# Mutating a minibinder against a Mucilaginibacter ester cyclase

The target is an ester cyclase from Mucilaginibacter.

Target sequence: MKLAENLQKVSALDRAWNERRWDDYSSFYSDEVVVFINGMTNPQNKRDFLIAARSICELFPDNQVLIDPYINLFASGNESLTCSVAWVMGSKTDAFVFGDYLFKPKYSNYAVTVAAVRGWRNGKVIMQRVWFDVEQLLSRVSMSRIRK

Starting minibinder: MDPLEIEPELKTDENGRLYVEIKASKGDKEQVFRIPISQEFLESFDEDKDDLLLMIAYFVVFIFIYGFFNAN

Predicted starting complex, target first:
């Protein structure tokens, strides 16, 4: 019962992300959740994580996680693991600038492998680790220094 | 007022695998990333190595945590 419920919740969580239903998405997470992305060493709290998540979706409004089906979906005890394909480089901007650097997507669409491990307690996520293949993502972006 | 500081460093783990360590800070906020990167990927660019590491670091910070550093 609890195991099957967590599997259903992980699908609903990613569906809420894909549909930008932020109140529903937020409701899957404990107020005490700790979140890591890639090699992050300092966890994000819920507030900071949701700010970052929304910022990513504003930058890449076309991003989606494949969930029907996931490439892999496992659950054991109070943990779940998903592996899927995520993220399409959005067409809202052709390029973006940060610092002295210009970043321009090379392609109008892009798929990257994403994996997520989540710890569940009382039907809510208390720990989340997400991994993207950053080299694969970087291979789809041209990077240059802005010259004046 | 507080500048965003981003400091990449290319390192090797105990298994001989390359990664970029990215230290990012603004005021009392900080984050450290460890991003696996292949030698082949690094060598595929024409840019100076130090400049390439900075570009990678700025991309990672922007994509993953830009809002974190600029939230009120």

Every structure and outcome here is a computed prediction, with no binding measurements behind it.

## E30->K, I56->M, F59->Q and F64->Y

The candidate carrying E30->K, I56->M, F59->Q and F64->Y underperforms the starting design in silico by a wide margin. It cannot be placed reliably on the target, so its contacts are unknown. The original F59 lies against target F96, F103, L137, L138 and V141, and F64 against target I37, N38, F132 and V134. Adding polar groups to these largely hydrophobic patches is a plausible cost, though no mutation is tested alone. The starting sequence remains the working design.

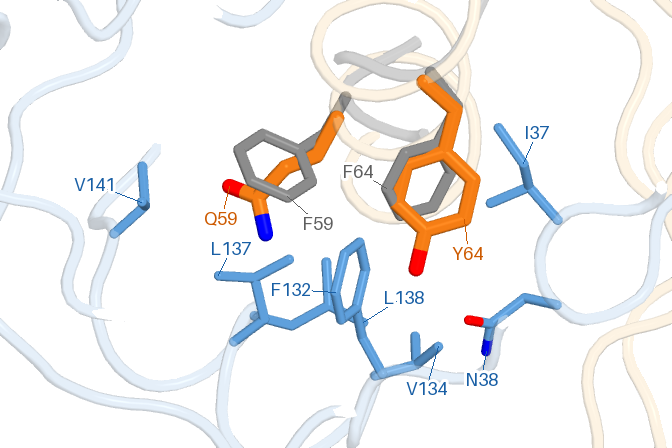
F64->Y and F59->Q near target I37, F132, L138 and V141, with old side chains gray, new ones orange and target residues blue. Here and below, any dashes link polar atoms that lie close in one sampled model; the description keeps to bonds found in a majority of the models.

## I37->W, L54->Y, F62->Y and N72->D

With I37->W, L54->Y, F62->Y and N72->D, the candidate underperforms in silico and is set aside. The new loop tryptophan covers target V134, E135 and L138, while binder I35 loses target V134. Both tyrosines keep their predecessors' partners, and D72 trades a backbone hydrogen bond for a salt bridge with target R47. These mostly favorable contacts do not explain the decline.

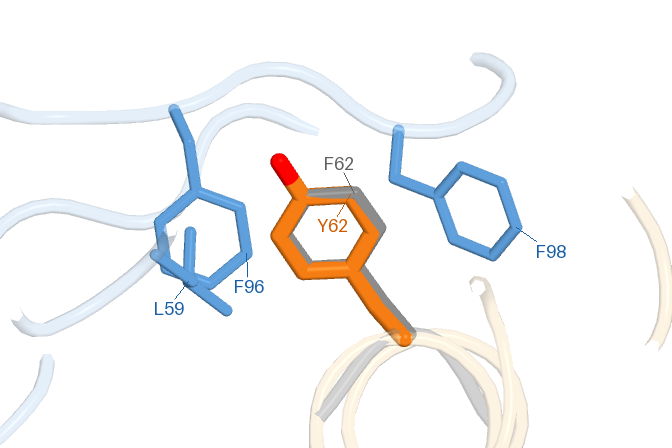
F62->Y beside target L59, F96 and F98.

## G67->A and N72->Q

G67->A with N72->Q performs on par with the working design in silico, and neither is kept. Like glycine, the loop alanine only grazes the target near I51 and S55. Q72 preserves the backbone hydrogen bond to target R47, which needs no particular side chain.

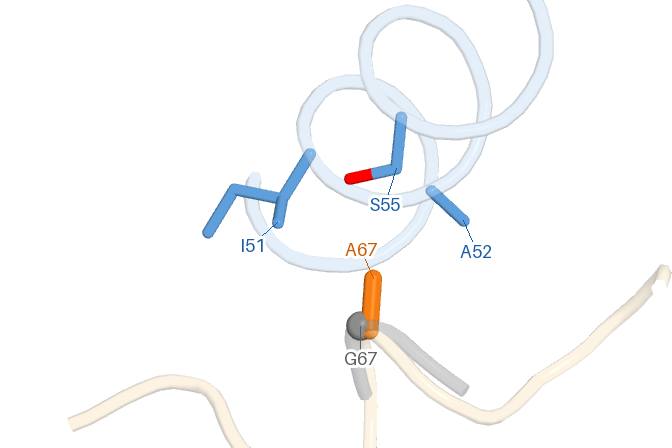
G67->A with target I51, A52 and S55.

## E30->N, F33->Y, R34->K and L52->D

Combining E30->N, F33->Y, R34->K and L52->D gives a candidate that greatly underperforms in silico and is discarded. On the binder's third strand, N30 and Y33 add contacts, but K34 lacks the backbone pairing that R34 makes with target G39. Binder F64 also slips off target I37 and V134. Disturbed strand pairing may contribute, as may a charge replacing leucine in the second helix.

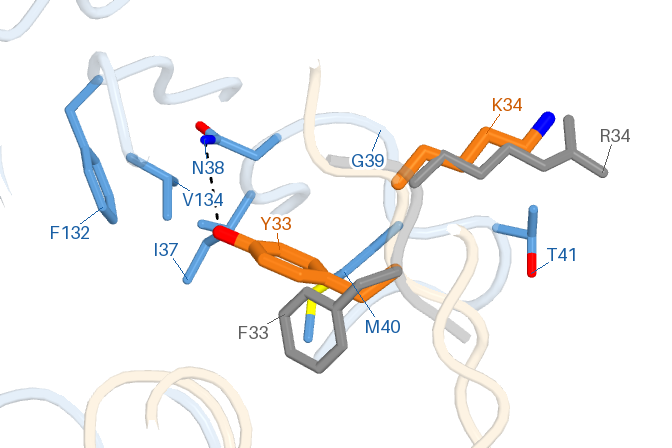
F33->Y and R34->K along target I37 through T41.

## Q31->L, F33->M, I63->M and F68->K

The set Q31->L, F33->M, I63->M and F68->K underperforms in silico, leaving the working design unchanged. M33, M63 and K68 retain their respective target partners, M40, F60 and D48. The clearest loss is on the strand, where Q31 donates or accepts hydrogen bonds at the backbone of target T41 and N42. Leucine's side chain cannot do this, which may account for the drop.

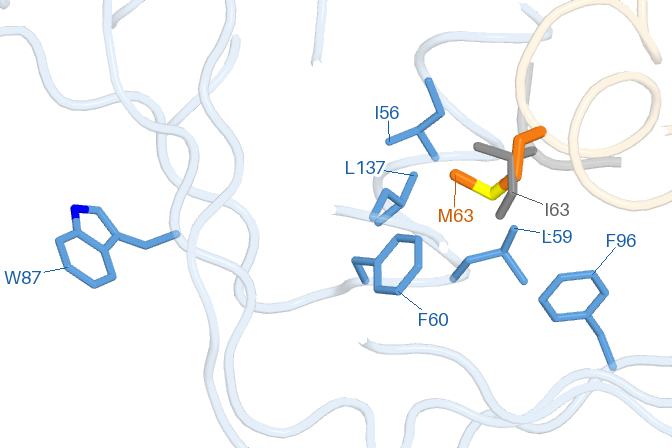
I63->M among target I56, L59, F60 and F96.

## I56->N and F62->V

I56->N paired with F62->V underperforms heavily in silico and is dropped. No dependable model of the complex emerges. In the working design, these residues of the second helix cover hydrophobic surface: I56 meets target L138, and F62 meets target L59, F96 and F98. Asparagine is polar and valine is short, and both favor helices poorly, so either could be responsible.

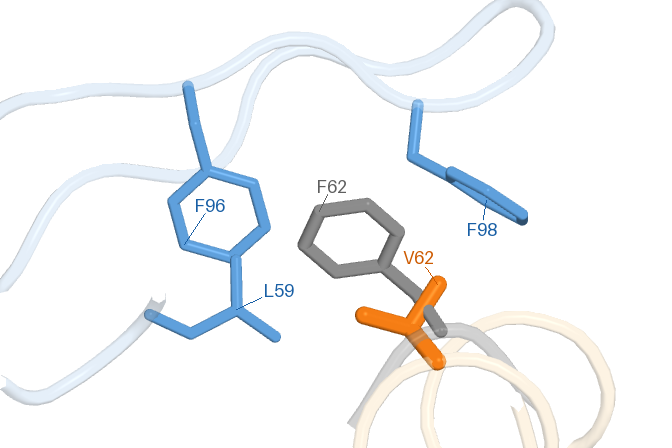
F62->V next to target L59, F96 and F98.

## L54->I, F64->Y, I65->A and F68->H

A candidate with L54->I, F64->Y, I65->A and F68->H underperforms sharply in silico and goes no further. I54 still meets target Y101, and H68 hydrogen-bonds to target D48. Y64 keeps target I37 and F132 and gains a backbone hydrogen bond to Q44, but loses N38 and V134. Both candidates containing Y64 fare poorly, suggesting that its hydroxyl is awkward here, although other mutations accompany it each time.

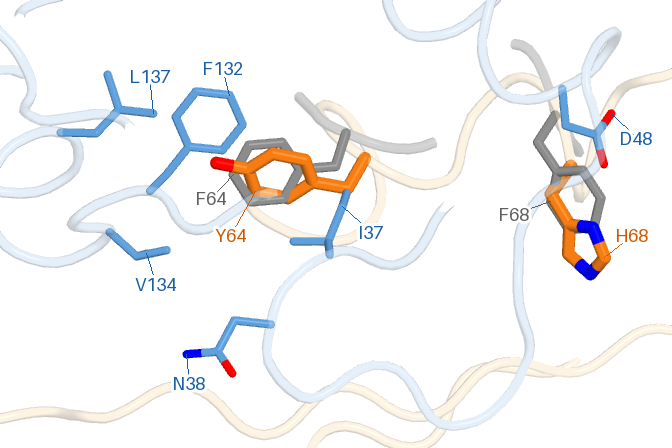
F64->Y and F68->H with target I37, D48, F132 and V134.

## V32->A and F33->H

Together, V32->A and F33->H underperform by a large margin in silico, so both are rejected. V32 pairs with the backbone of target T41 and rests against that residue, whereas alanine holds no stable contact. H33 keeps target M40 and hydrogen-bonds to the backbone of target I37, but binder F64 loses target V134. Alanine favors strands less than beta-branched valine does, so the paired edge probably loosens.

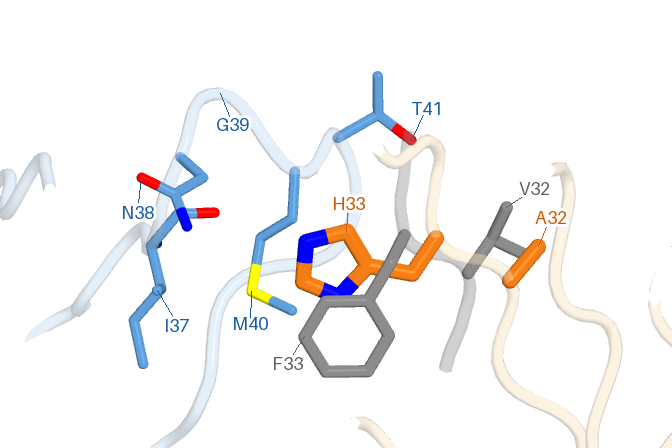
V32->A and F33->H beside target G39, M40 and T41.

## V32->I, F62->K, I63->L and Y66->P

The candidate bearing V32->I, F62->K, I63->L and Y66->P outperforms the working design in silico and replaces it. I32, still beta-branched, preserves the pairing with target T41 and adds a further backbone hydrogen bond to it. The loop proline leaves target F98, the tyrosine's partner, and settles against target I51, A52 and S55.

In the helix, L63 shifts from target F60 to I56. K62 retains only target F96, presumably through its long aliphatic stem, so an aromatic ring is not essential there. Firmer strand pairing and a newly seated loop are plausible benefits, but the credit belongs to the group.

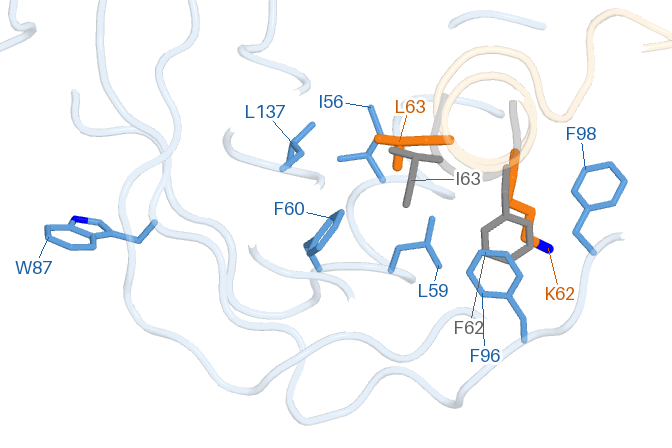
I63->L and F62->K near target I56, F60, F96 and F98.

## I37->Q, F59->Y, I65->L and G67->R

Introducing I37->Q, F59->Y, I65->L and G67->R makes the candidate underperform drastically in silico, and the working design stands. Its position on the target is too uncertain to read contacts from. F59 is surrounded by target F60, F103, L137, L138 and V141, where a tyrosine hydroxyl might find neither room nor a partner. The loop mutations, especially arginine replacing flexible glycine, could also contribute.

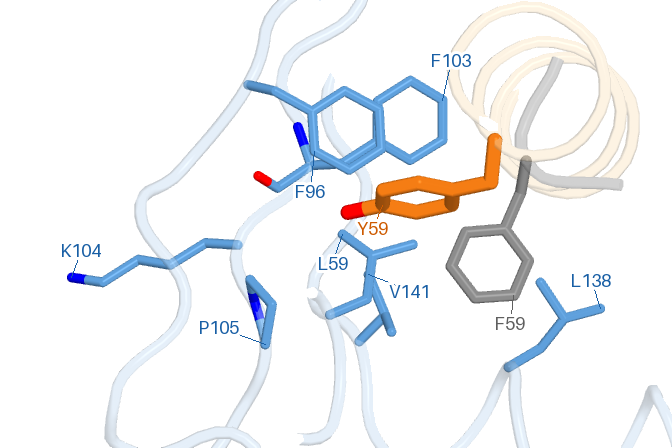
F59->Y, overlaid on the earlier design's pose, with target F96, F103, L138 and V141.

## F59->I and F68->Y

F59->I with F68->Y roughly matches the working design in silico and is not adopted. Isoleucine keeps target F103, L138 and V141, gaining F96 while losing F60 and L137. Y68, like phenylalanine, only skims the target. Set beside the glutamine and tyrosine candidates, this suggests that position 59 needs a nonpolar side chain more than an aromatic one.

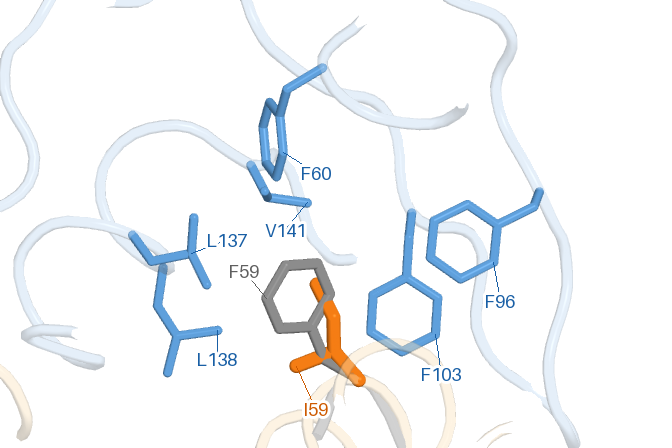
F59->I among target F96, F103, L137, L138 and V141.

## R34->S, F64->N, I65->Y and N70->G

With R34->S, F64->N, I65->Y and N70->G, the candidate underperforms in silico and is not retained. N64 hydrogen-bonds to target N38 but gives up the ring's packing against target I37, F132 and V134. Y65 picks up target M40, while positions 34 and 70 make little contact before or after. The new interactions probably fail to repay the lost hydrophobic burial.

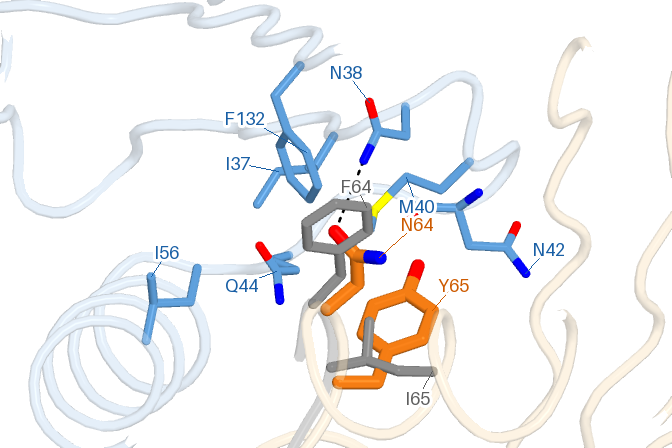
F64->N and I65->Y with target I37, N38, M40 and F132.

## S38->T and L63->F

S38->T and L63->F together leave performance in silico essentially level, so the working design is unchanged. Threonine keeps the hydroxyl and preserves serine's side-chain and backbone hydrogen bonds to target E135. F63 moves from target I56 to S55, L59 and F96, suggesting that this site accommodates a larger hydrophobe without rewarding it.

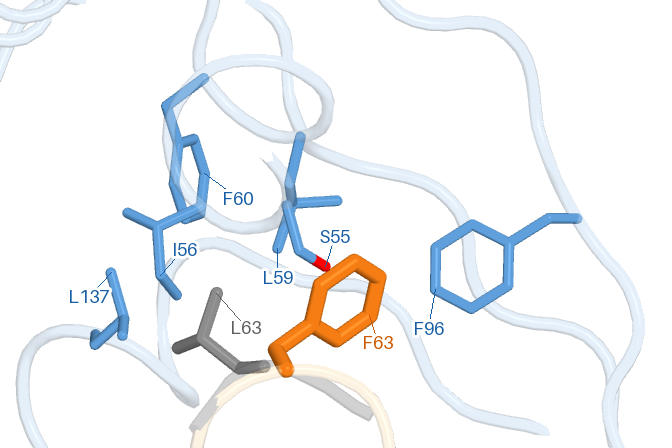
L63->F near target S55, I56, L59 and F96.

## K29->R and D51->E

The pair K29->R and D51->E outperforms the working design in silico, and both mutations are carried forward. Position 29 has no persistent target contact with either residue. E51, in the second helix, keeps aspartate's salt bridge to target R145 and its hydrogen bond and packing with target Y101. Glutamate's longer reach and greater helix propensity may help, but the unchanged partners do not explain the gain, and R29 cannot be excluded.

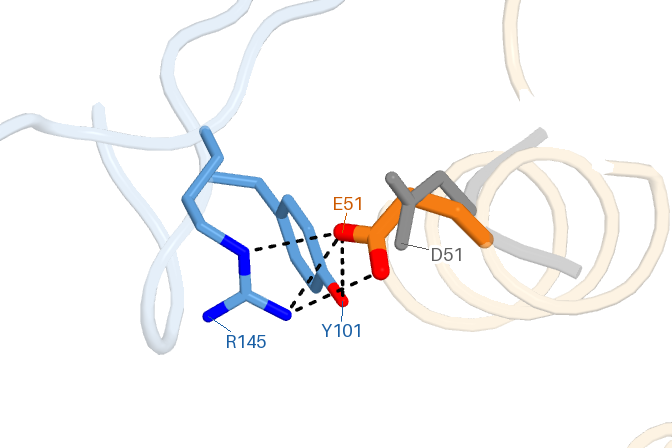
D51->E with target Y101 and R145.

## F41->Y and F68->M

A candidate with F41->Y and F68->M ties approximately with the working design in silico and is passed over. In the first helix, Y41 rests on target E135, L138 and S139, just as phenylalanine does. This partly polar surface seems to tolerate a hydroxyl. Position 68 stays free of lasting contact.

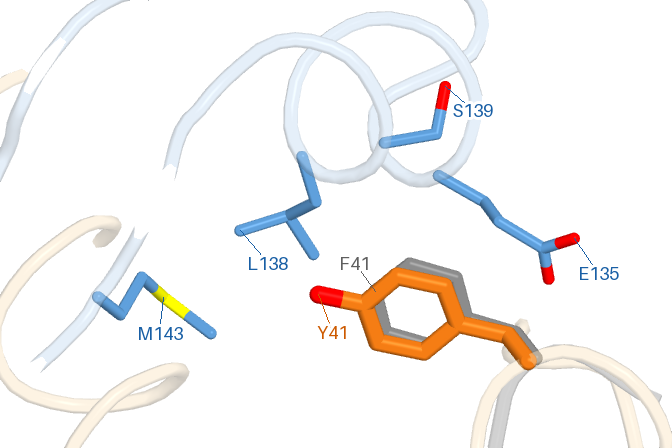
F41->Y against target E135, L138 and S139.

## R34->I and L63->R

R34->I with L63->R underperforms in silico, and neither is kept. I34 preserves the backbone pairing with target G39 but no longer lies against T41. R63 leaves target F60, hydrogen-bonds to S55 and reaches L59 and F96, while binder F64 loses target N38. Placing a charge among these hydrophobic residues may cost more than the hydrogen bonds return.

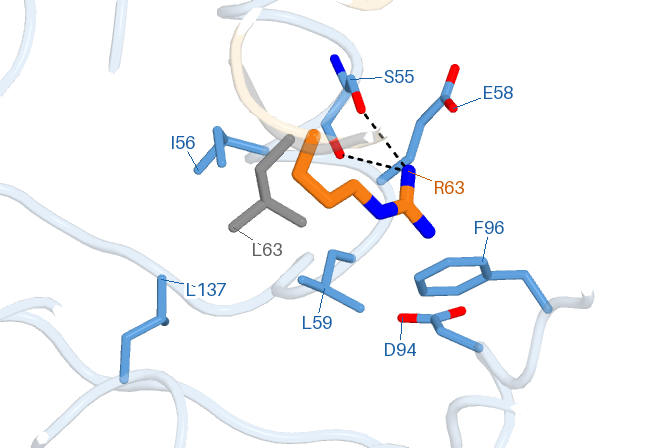
L63->R beside target S55, L59 and F96.

## What the target asks of a binder

The best design carries K29->R, V32->I, D51->E, F62->K, I63->L and Y66->P. It far outperforms the starting design in silico, and its interface is predicted with confidence.

Final sequence: MDPLEIEPELKTDENGRLYVEIKASKGDREQIFRIPISQEFLESFDEDKDELLLMIAYFVVKLFIPGFFNAN

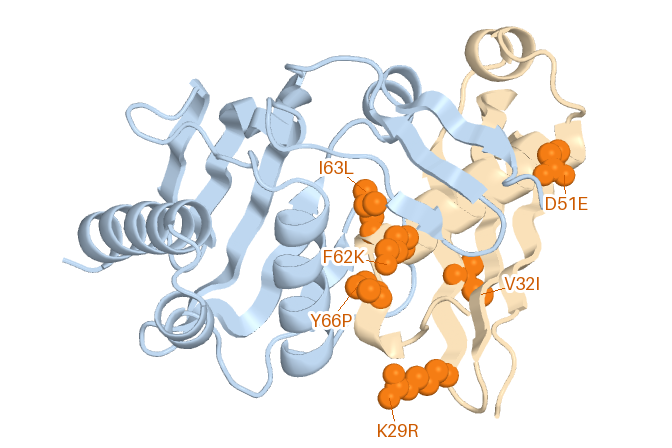
The whole final complex, with the target pale blue, the binder pale orange and side chains that differ from the start as orange spheres.

The predictions favor a binder strand, residues 30 to 34, hydrogen-bonded along target G39 through N42. It is best served by glutamine at 31, phenylalanine at 33 and a beta-branched residue at 32. Since mutations come in groups, such preferences for single positions are inferences.

The binder's second helix supplies the hydrophobic center. Position 59 suits phenylalanine or isoleucine against target F103, L138 and V141, while 64 favors phenylalanine against target I37, F132 and V134. Isoleucine is preferred at 56, and 63 accepts leucine or phenylalanine. Binder M55 and Y58, never varied, cover target Y101 and its surroundings.

Around this center, the models favor an acid at 51 for target Y101 and R145, a small hydroxyl residue at 38 for target E135, and an aromatic ring at 41. Lysine at 62 and proline at 66 belong to an improved combination. The predictions weigh against polar or charged groups at 56, 59, 63 and 64, and against changes that loosen the paired strand, even when they bring new hydrogen bonds.